Designing a minibinder against the DnaA C-terminal domain

The starting design is a helical minibinder of 77 residues, set against the C-terminal domain of a bacterial DnaA replication initiator protein.

Starting design: MSRLERFIERALGAIIRFASRKSPRLGRLARELASKVRRKGAYTDEIGVELGQLLFVIETQSEEVVEREFRRLIAEV

Target: MGENEKLARQVGMYLCHRHSGKKLKEIGALFGVKETAIAEARRLLSRKLKEDRHLAKTVETIRRELKI

Folding the sequences together gives this model.
């Protein structure tokens, strides 16, 4: 379950970053995580989305509901 | 309305819709969360990230896990 919690947090940070107008640095500061670690997590999430169609569809459904 | 506030309001709406589709109980928890966020004026970056995370949890986890996440977040707001 630790993997699902990490993934859920990565998705949450991704959605907030893309759509709240906050910079990665500001989001990282909230969770005590350096900007480079946030950028790396985002790159890993992008790779997972390309490799896992079910995950990608889930994230897309959420993005559509958020109109982002 | 700021971009953050707009994001949070959209996320709360989606959470209510997603949770209600899963069960009436989760729908009630979603409306309770939304009411508390609005009442407390908790339009913060932390809440924004938590709501995005919650949307993913609703769509991917069992009702039991989702309910625990709702109750945790409601308590924290």
């Amino acid at each position: 379950m630790g993997e699902n919690e990490k993934l859920a947090r990565q998705v949450g940070m991704y959605l907030c970053h893309r759509h709240s107008g906050k910079k990665l640095k500001e989001i990282g500061a909230l969770f005590g995580v350096k900007e480079t670690a946030i950028a790396e997590a985002r790159r890993l999430l992008s790779r997972k989305l390309k490799e896992d169609r079910h995950l990608a569809k889930t994230v897309e459904t959420i993005r559509r509901e958020l109109k982002i | 309305m700021s971009r953050l506030e707009r994001f949070i309001e959209r996320a709360l709406g989606a959470i209510i819709r997603f949770a209600s589709r899963k069960s009436p109980r989760l729908g009630r928890l979603a409306r309770e969360l939304a009411s508390k966020v609005r009442r407390k004026g908790a339009y913060t970056d932390e809440i924004g990230v938590e709501l995005g995370q919650l949307l993913f949890v609703i769509e991917t986890q069992s009702e039991e896990v989702v309910e625990r996440e709702f109750r945790r977040l409601i308590a924290e707001v």

The binder presents its first and third helices. From the first, F7 lies against target H19 and L66, while R10, R17 and F18 meet the stretch from target E65 to K67. From the third, V49, L55 and F56 cover largely nonpolar surface, and D45 and E50 form salt bridges with target K22 and R9.

Every structure and binding effect here is computed, not measured. Each step alters the binder and is compared with the baseline, the best design so far.

Binder A11 grazes target L66, V57 grazes target A8, and F56 nestles among target L7, A8, V11, L55, T58 and I62. Do A11L, F56D and V57Q make predicted binding tighter, looser or the same?

Prediction: Much looser, with no reliable pose. Burying aspartate in a greasy pocket is a likely cause, though the other changes may contribute.

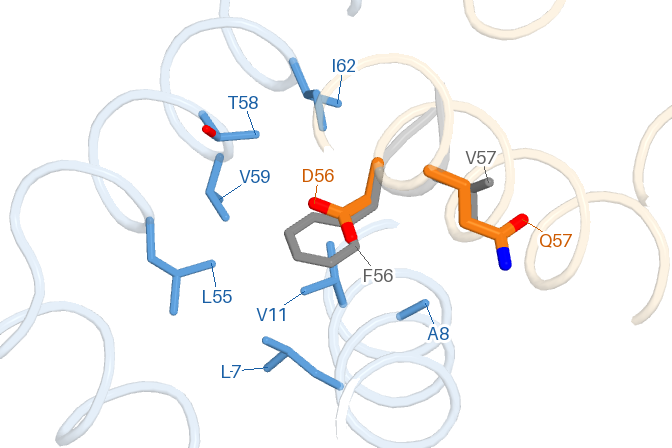
F56D and V57Q, overlaid on the earlier pose near target V11, L55 and I62, with old side chains gray, new ones orange and target residues blue. Throughout, dashed lines are the polar contacts of just the one model drawn; the text goes by what most predictions agree on, which may be fewer bonds.

On the third helix, I47 has no steady partner, G52 skims target G12 and L15, and Q53 touches target A8 and hydrogen-bonds to R9. True or false: I47V, G52I and Q53M would cost predicted binding.

Prediction: False; it gains, and this becomes the baseline. I52 rests on target L15, and M53 gives up the hydrogen bond but reaches target F31. V47 stays off the interface. The added nonpolar contact probably outweighs binder V49 slipping from target G12, M13 and C16.

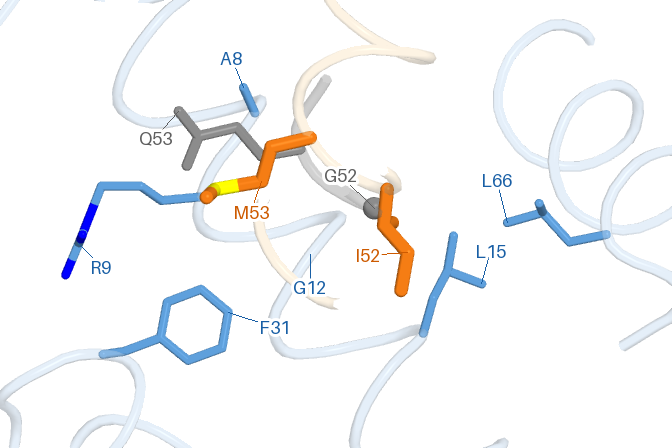
Q53M and G52I beside target A8, R9, L15 and F31.

On the first helix, R3 has no lasting contact, R10 hydrogen-bonds to the target L66 backbone, and A14 brushes target E65. Are R3H, R10Y and A14R a gain or a loss?

Prediction: Seemingly a loss. Y10 bonds to the target E65 backbone instead, and H3 finds no partner. R14 pairs with target E65 as binder R17 lets go, so the new salt bridge may merely replace the old.

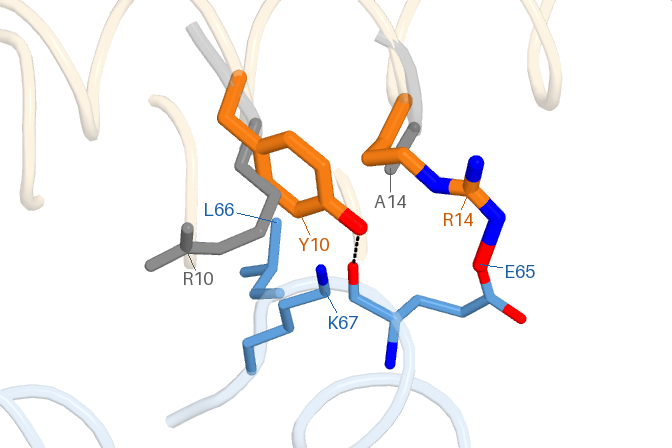
R10Y and A14R beside target E65, L66 and K67.

Binder R10 holds the target L66 backbone, R17 pairs with target E65, and L55 leans on target I62 and L66. What is the verdict on R10F, R17I and L55I?

Prediction: Far looser, and no dependable pose emerges. Removing both arginines plausibly strips the first helix of its polar anchors.

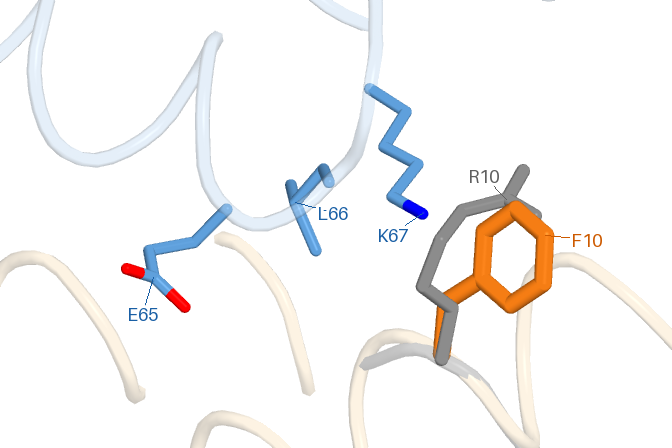
R10F, overlaid on the earlier pose near target E65, L66 and K67.

Binder A11 sits at the edge of target L66, E46 lies against target L30, and F56 fills the pocket by target V11 and I62. True or false: A11S, E46I and F56R would weaken modelled binding.

Prediction: True, severely, and the placement becomes uncertain. Another charge in this nonpolar pocket is the leading suspect, though it is not tested alone.

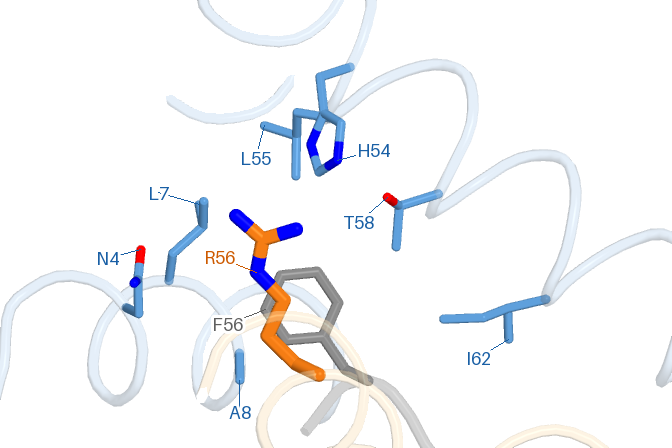
F56R near target L7, A8, L55 and I62.

Binder E59, on the third helix, only grazes target T58. Would you call E59M a gain or a loss?

Prediction: Seemingly a gain, and it is kept. M59 lies across target T58, T61 and I62. A flexible, uncharged chain probably covers these methyl-bearing residues better than a carboxylate can.

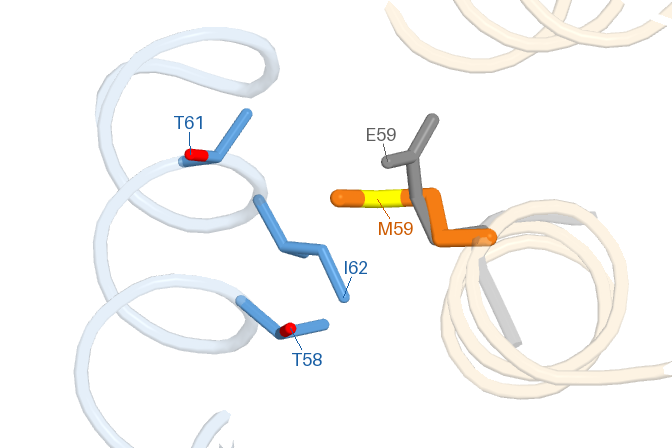
E59M beside target T58, T61 and I62.

Binder V49 touches target F31, L55 meets target I62 and L66, and loop residue Q61 hydrogen-bonds to target N4. With V49L, L55Y and Q61E, is modelled binding tighter, looser or the same?

Prediction: Much looser. L49 adds target G12, and E61 keeps the hydrogen bond. Y55 extends to target E65, while binder R17 and F18 both lose that residue, which suggests crowding by the tyrosine.

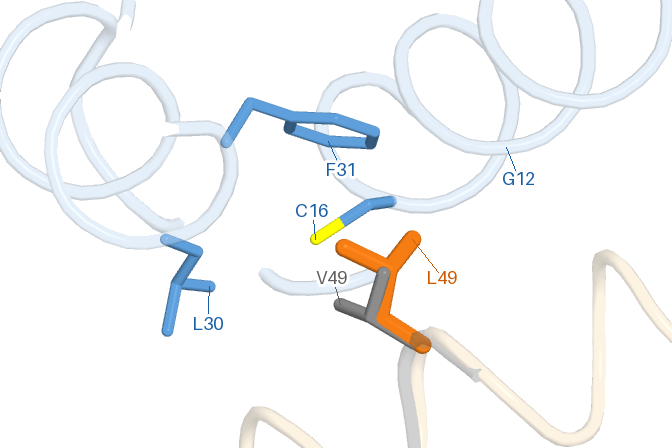
V49L beside target G12, C16, L30 and F31.

Binder F18 covers target T61 and E65, F56 occupies its pocket, and E69, on the fourth helix, sits near the like charge of target E5. True or false: F18V, F56L and E69Q would cost predicted binding.

Prediction: True, heavily, with no trustworthy pose. Shrinking both aromatic residues may remove too much support, but their separate roles are unresolved.

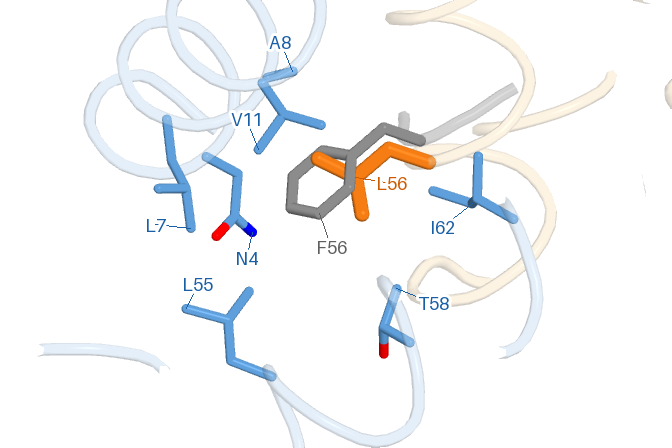
F56L near target V11, L55, T58 and I62.

Binder V49 still touches target F31, and F56 reaches from target A8 and V11 to L55 and I62. Do V49L and F56A amount to a gain or a loss?

Prediction: Seemingly a gain, giving a new baseline. A56 retains only target V11, but L49 now meets target C16, K22 and L30, and binder I52 adds target C16. The smaller residue may let the helix settle differently. The large ring is evidently dispensable.

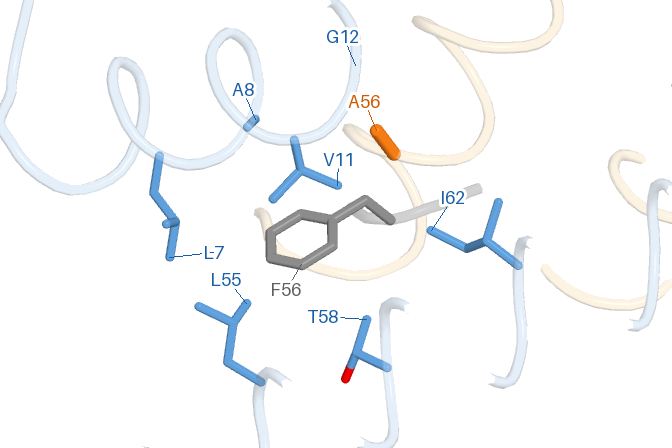
F56A near target A8, V11, G12 and I62.

Binder D45 brushes target K22, E46 touches target L30, and L49 sits among target C16, K22 and L30. What is the verdict on D45L, E46D and L49E?

Prediction: Far looser. L45 contacts target K22, D46 hardly reaches target L30, and E49 gains a salt bridge to target K22. That pairing may not repay the cost of pulling a carboxylate out of water beside target C16 and L30.

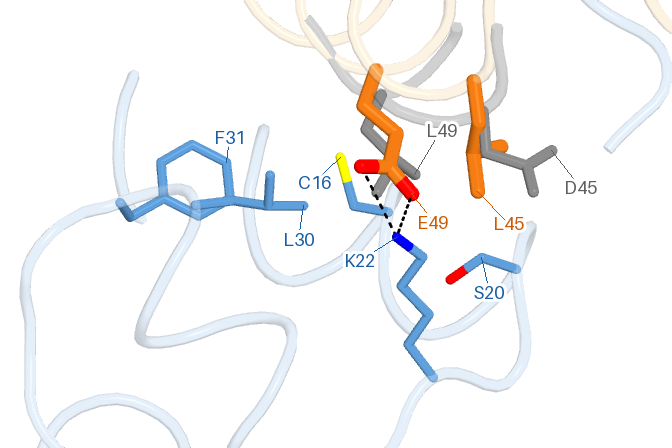
L49E and D45L near target C16, K22 and L30.

Binder L55 rests on target I62 and L66. True or false: L55Y alone would reduce predicted binding.

Prediction: True, binding is lost. Y55 again reaches target E65, and binder F18 again leaves target T61 and E65. The ring appears to displace a useful neighbor.

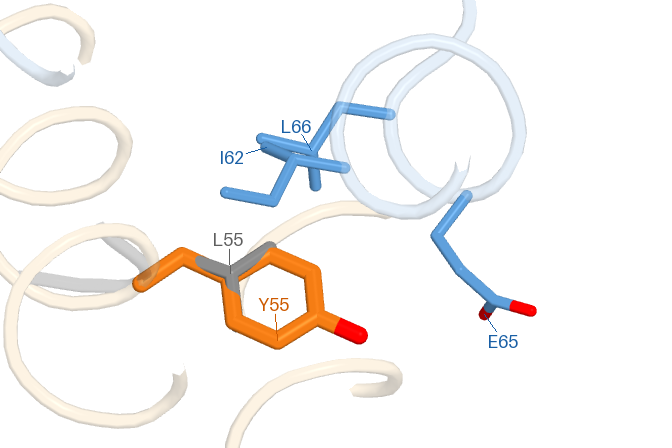
L55Y beside target I62, E65 and L66.

Binder G13 has no steady contact, L55 meets target I62 and L66, and Q61 lies along target N4, E5 and A8, bonding to the N4 backbone. Are G13E, L55Y and Q61E a gain or a loss?

Prediction: Seemingly a large loss. E13 finds no partner, and Y55 reaches target E65 as binder F18 loses target T61. E61 bonds to the target E5 backbone, but bringing these acids together may add to the tyrosine's penalty.

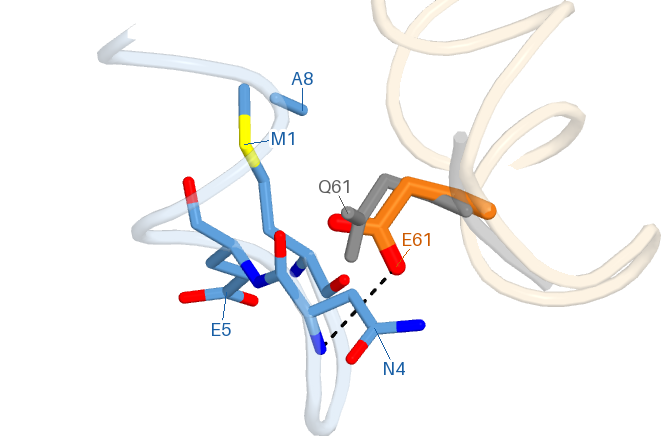
Q61E beside target N4, E5 and A8.

Binder E46 touches target L30, E50 skims target L30 and F31, and A56 contacts target V11. Do E46I, E50W and A56V make expected binding tighter, looser or the same?

Prediction: Tighter, and all are carried forward. V56 fits against target A8, V11, G12 and I62, whereas I46 and W50 make only glancing contact. The compact valine is the likeliest contributor, though shedding two acids may also matter.

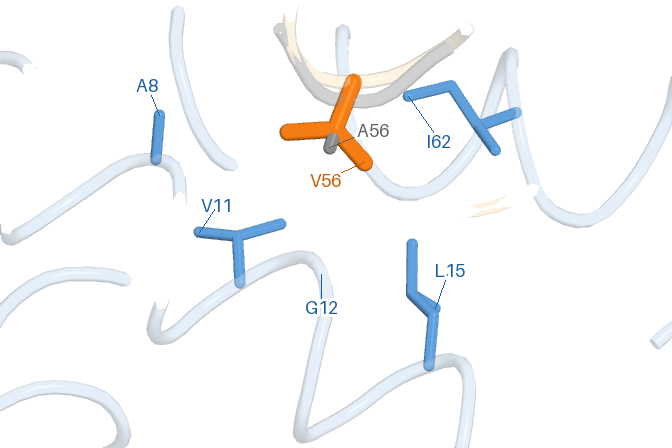
A56V among target A8, V11, G12 and I62.

Binder L49 meets target C16, K22 and L30, I52 spans target L15, C16 and H19, and V56 sits by target V11 and G12. True or false: L49F, I52L and V56F would cost modelled binding.

Prediction: True, by a wide margin. F56 regains its old pocket, but F49 shifts to target G12 and F31, and L52 keeps only target L15. Binder F7 also loses target H19. The added bulk may unseat the helix.

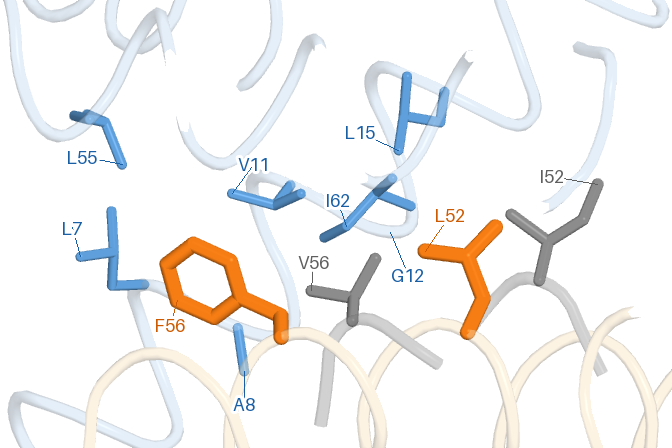
V56F and I52L near target V11, G12, L15 and I62.

Binder L49 lies between target C16, K22 and L30. Is L49F by itself a gain or a loss?

Prediction: Seemingly a large loss. F49 spreads over target C16, H19, S20, K23, I27 and L30, yet binder M53 and V56 both leave target G12. The ring probably gains its contacts at the expense of the fit farther along the helix.

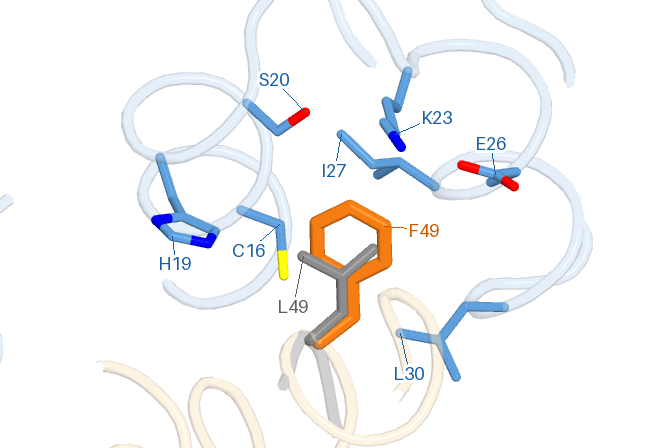
L49F near target C16, H19, K23, I27 and L30.

Binder A14 lightly touches target E65 and L66. What is the verdict on A14K?

Prediction: About the same, so the baseline stands. K14 presses against both and forms a salt bridge with target E65, but binder R17 loses its own bridge and R10 its backbone hydrogen bond. It looks like an even trade.

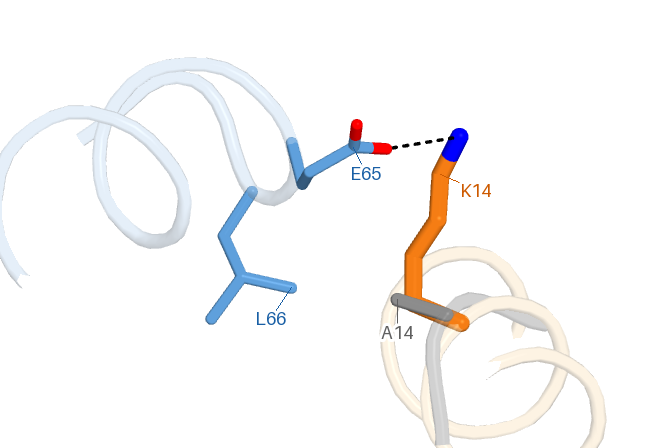
A14K beside target E65 and L66.

The best design carries E46I, I47V, V49L, E50W, G52I, Q53M, F56V and E59M. Its modelled interface is confident, and it is predicted to bind far better than the start.

Final design: MSRLERFIERALGAIIRFASRKSPRLGRLARELASKVRRKGAYTDIVGLWLIMLLVVIMTQSEEVVEREFRRLIAEV

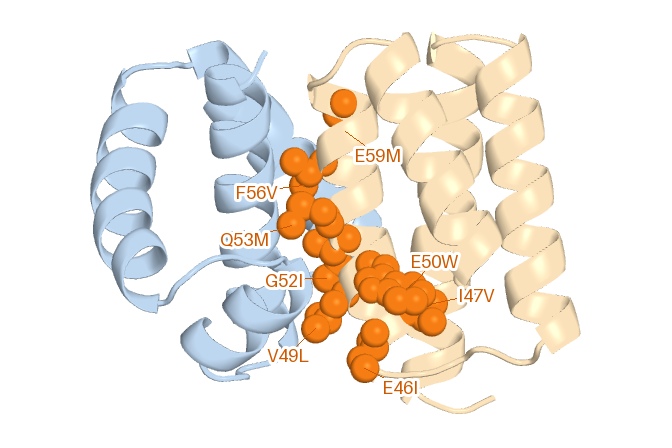
The final complex, with the target pale blue, the binder pale orange and side chains that differ from the start as orange spheres.

Against this target, the predictions favor a third helix lined with moderately sized nonpolar side chains. Binder L49 covers target C16 and L30, I52 covers target L15 through H19, and M53 reaches target G12 and F31. Compact V56 suits the area around target V11, while L55 and M59 flank target I62.

On the first helix, the favored design keeps aromatic F7 by target H19 and L66, and F18 by target T61 and E65. Arginines at binder positions 10 and 17 engage the target L66 backbone and E65 side chain. At the far edge, binder Q61, V65 and R68 meet target E5.

The predictions argue against phenylalanine at binder position 49 and tyrosine at 55. Less directly, they disfavor charges at 49 or 56 and glutamate at 61. A positive residue at 14 seems only to compete with binder R17. New contacts appear to help when they outweigh those they displace.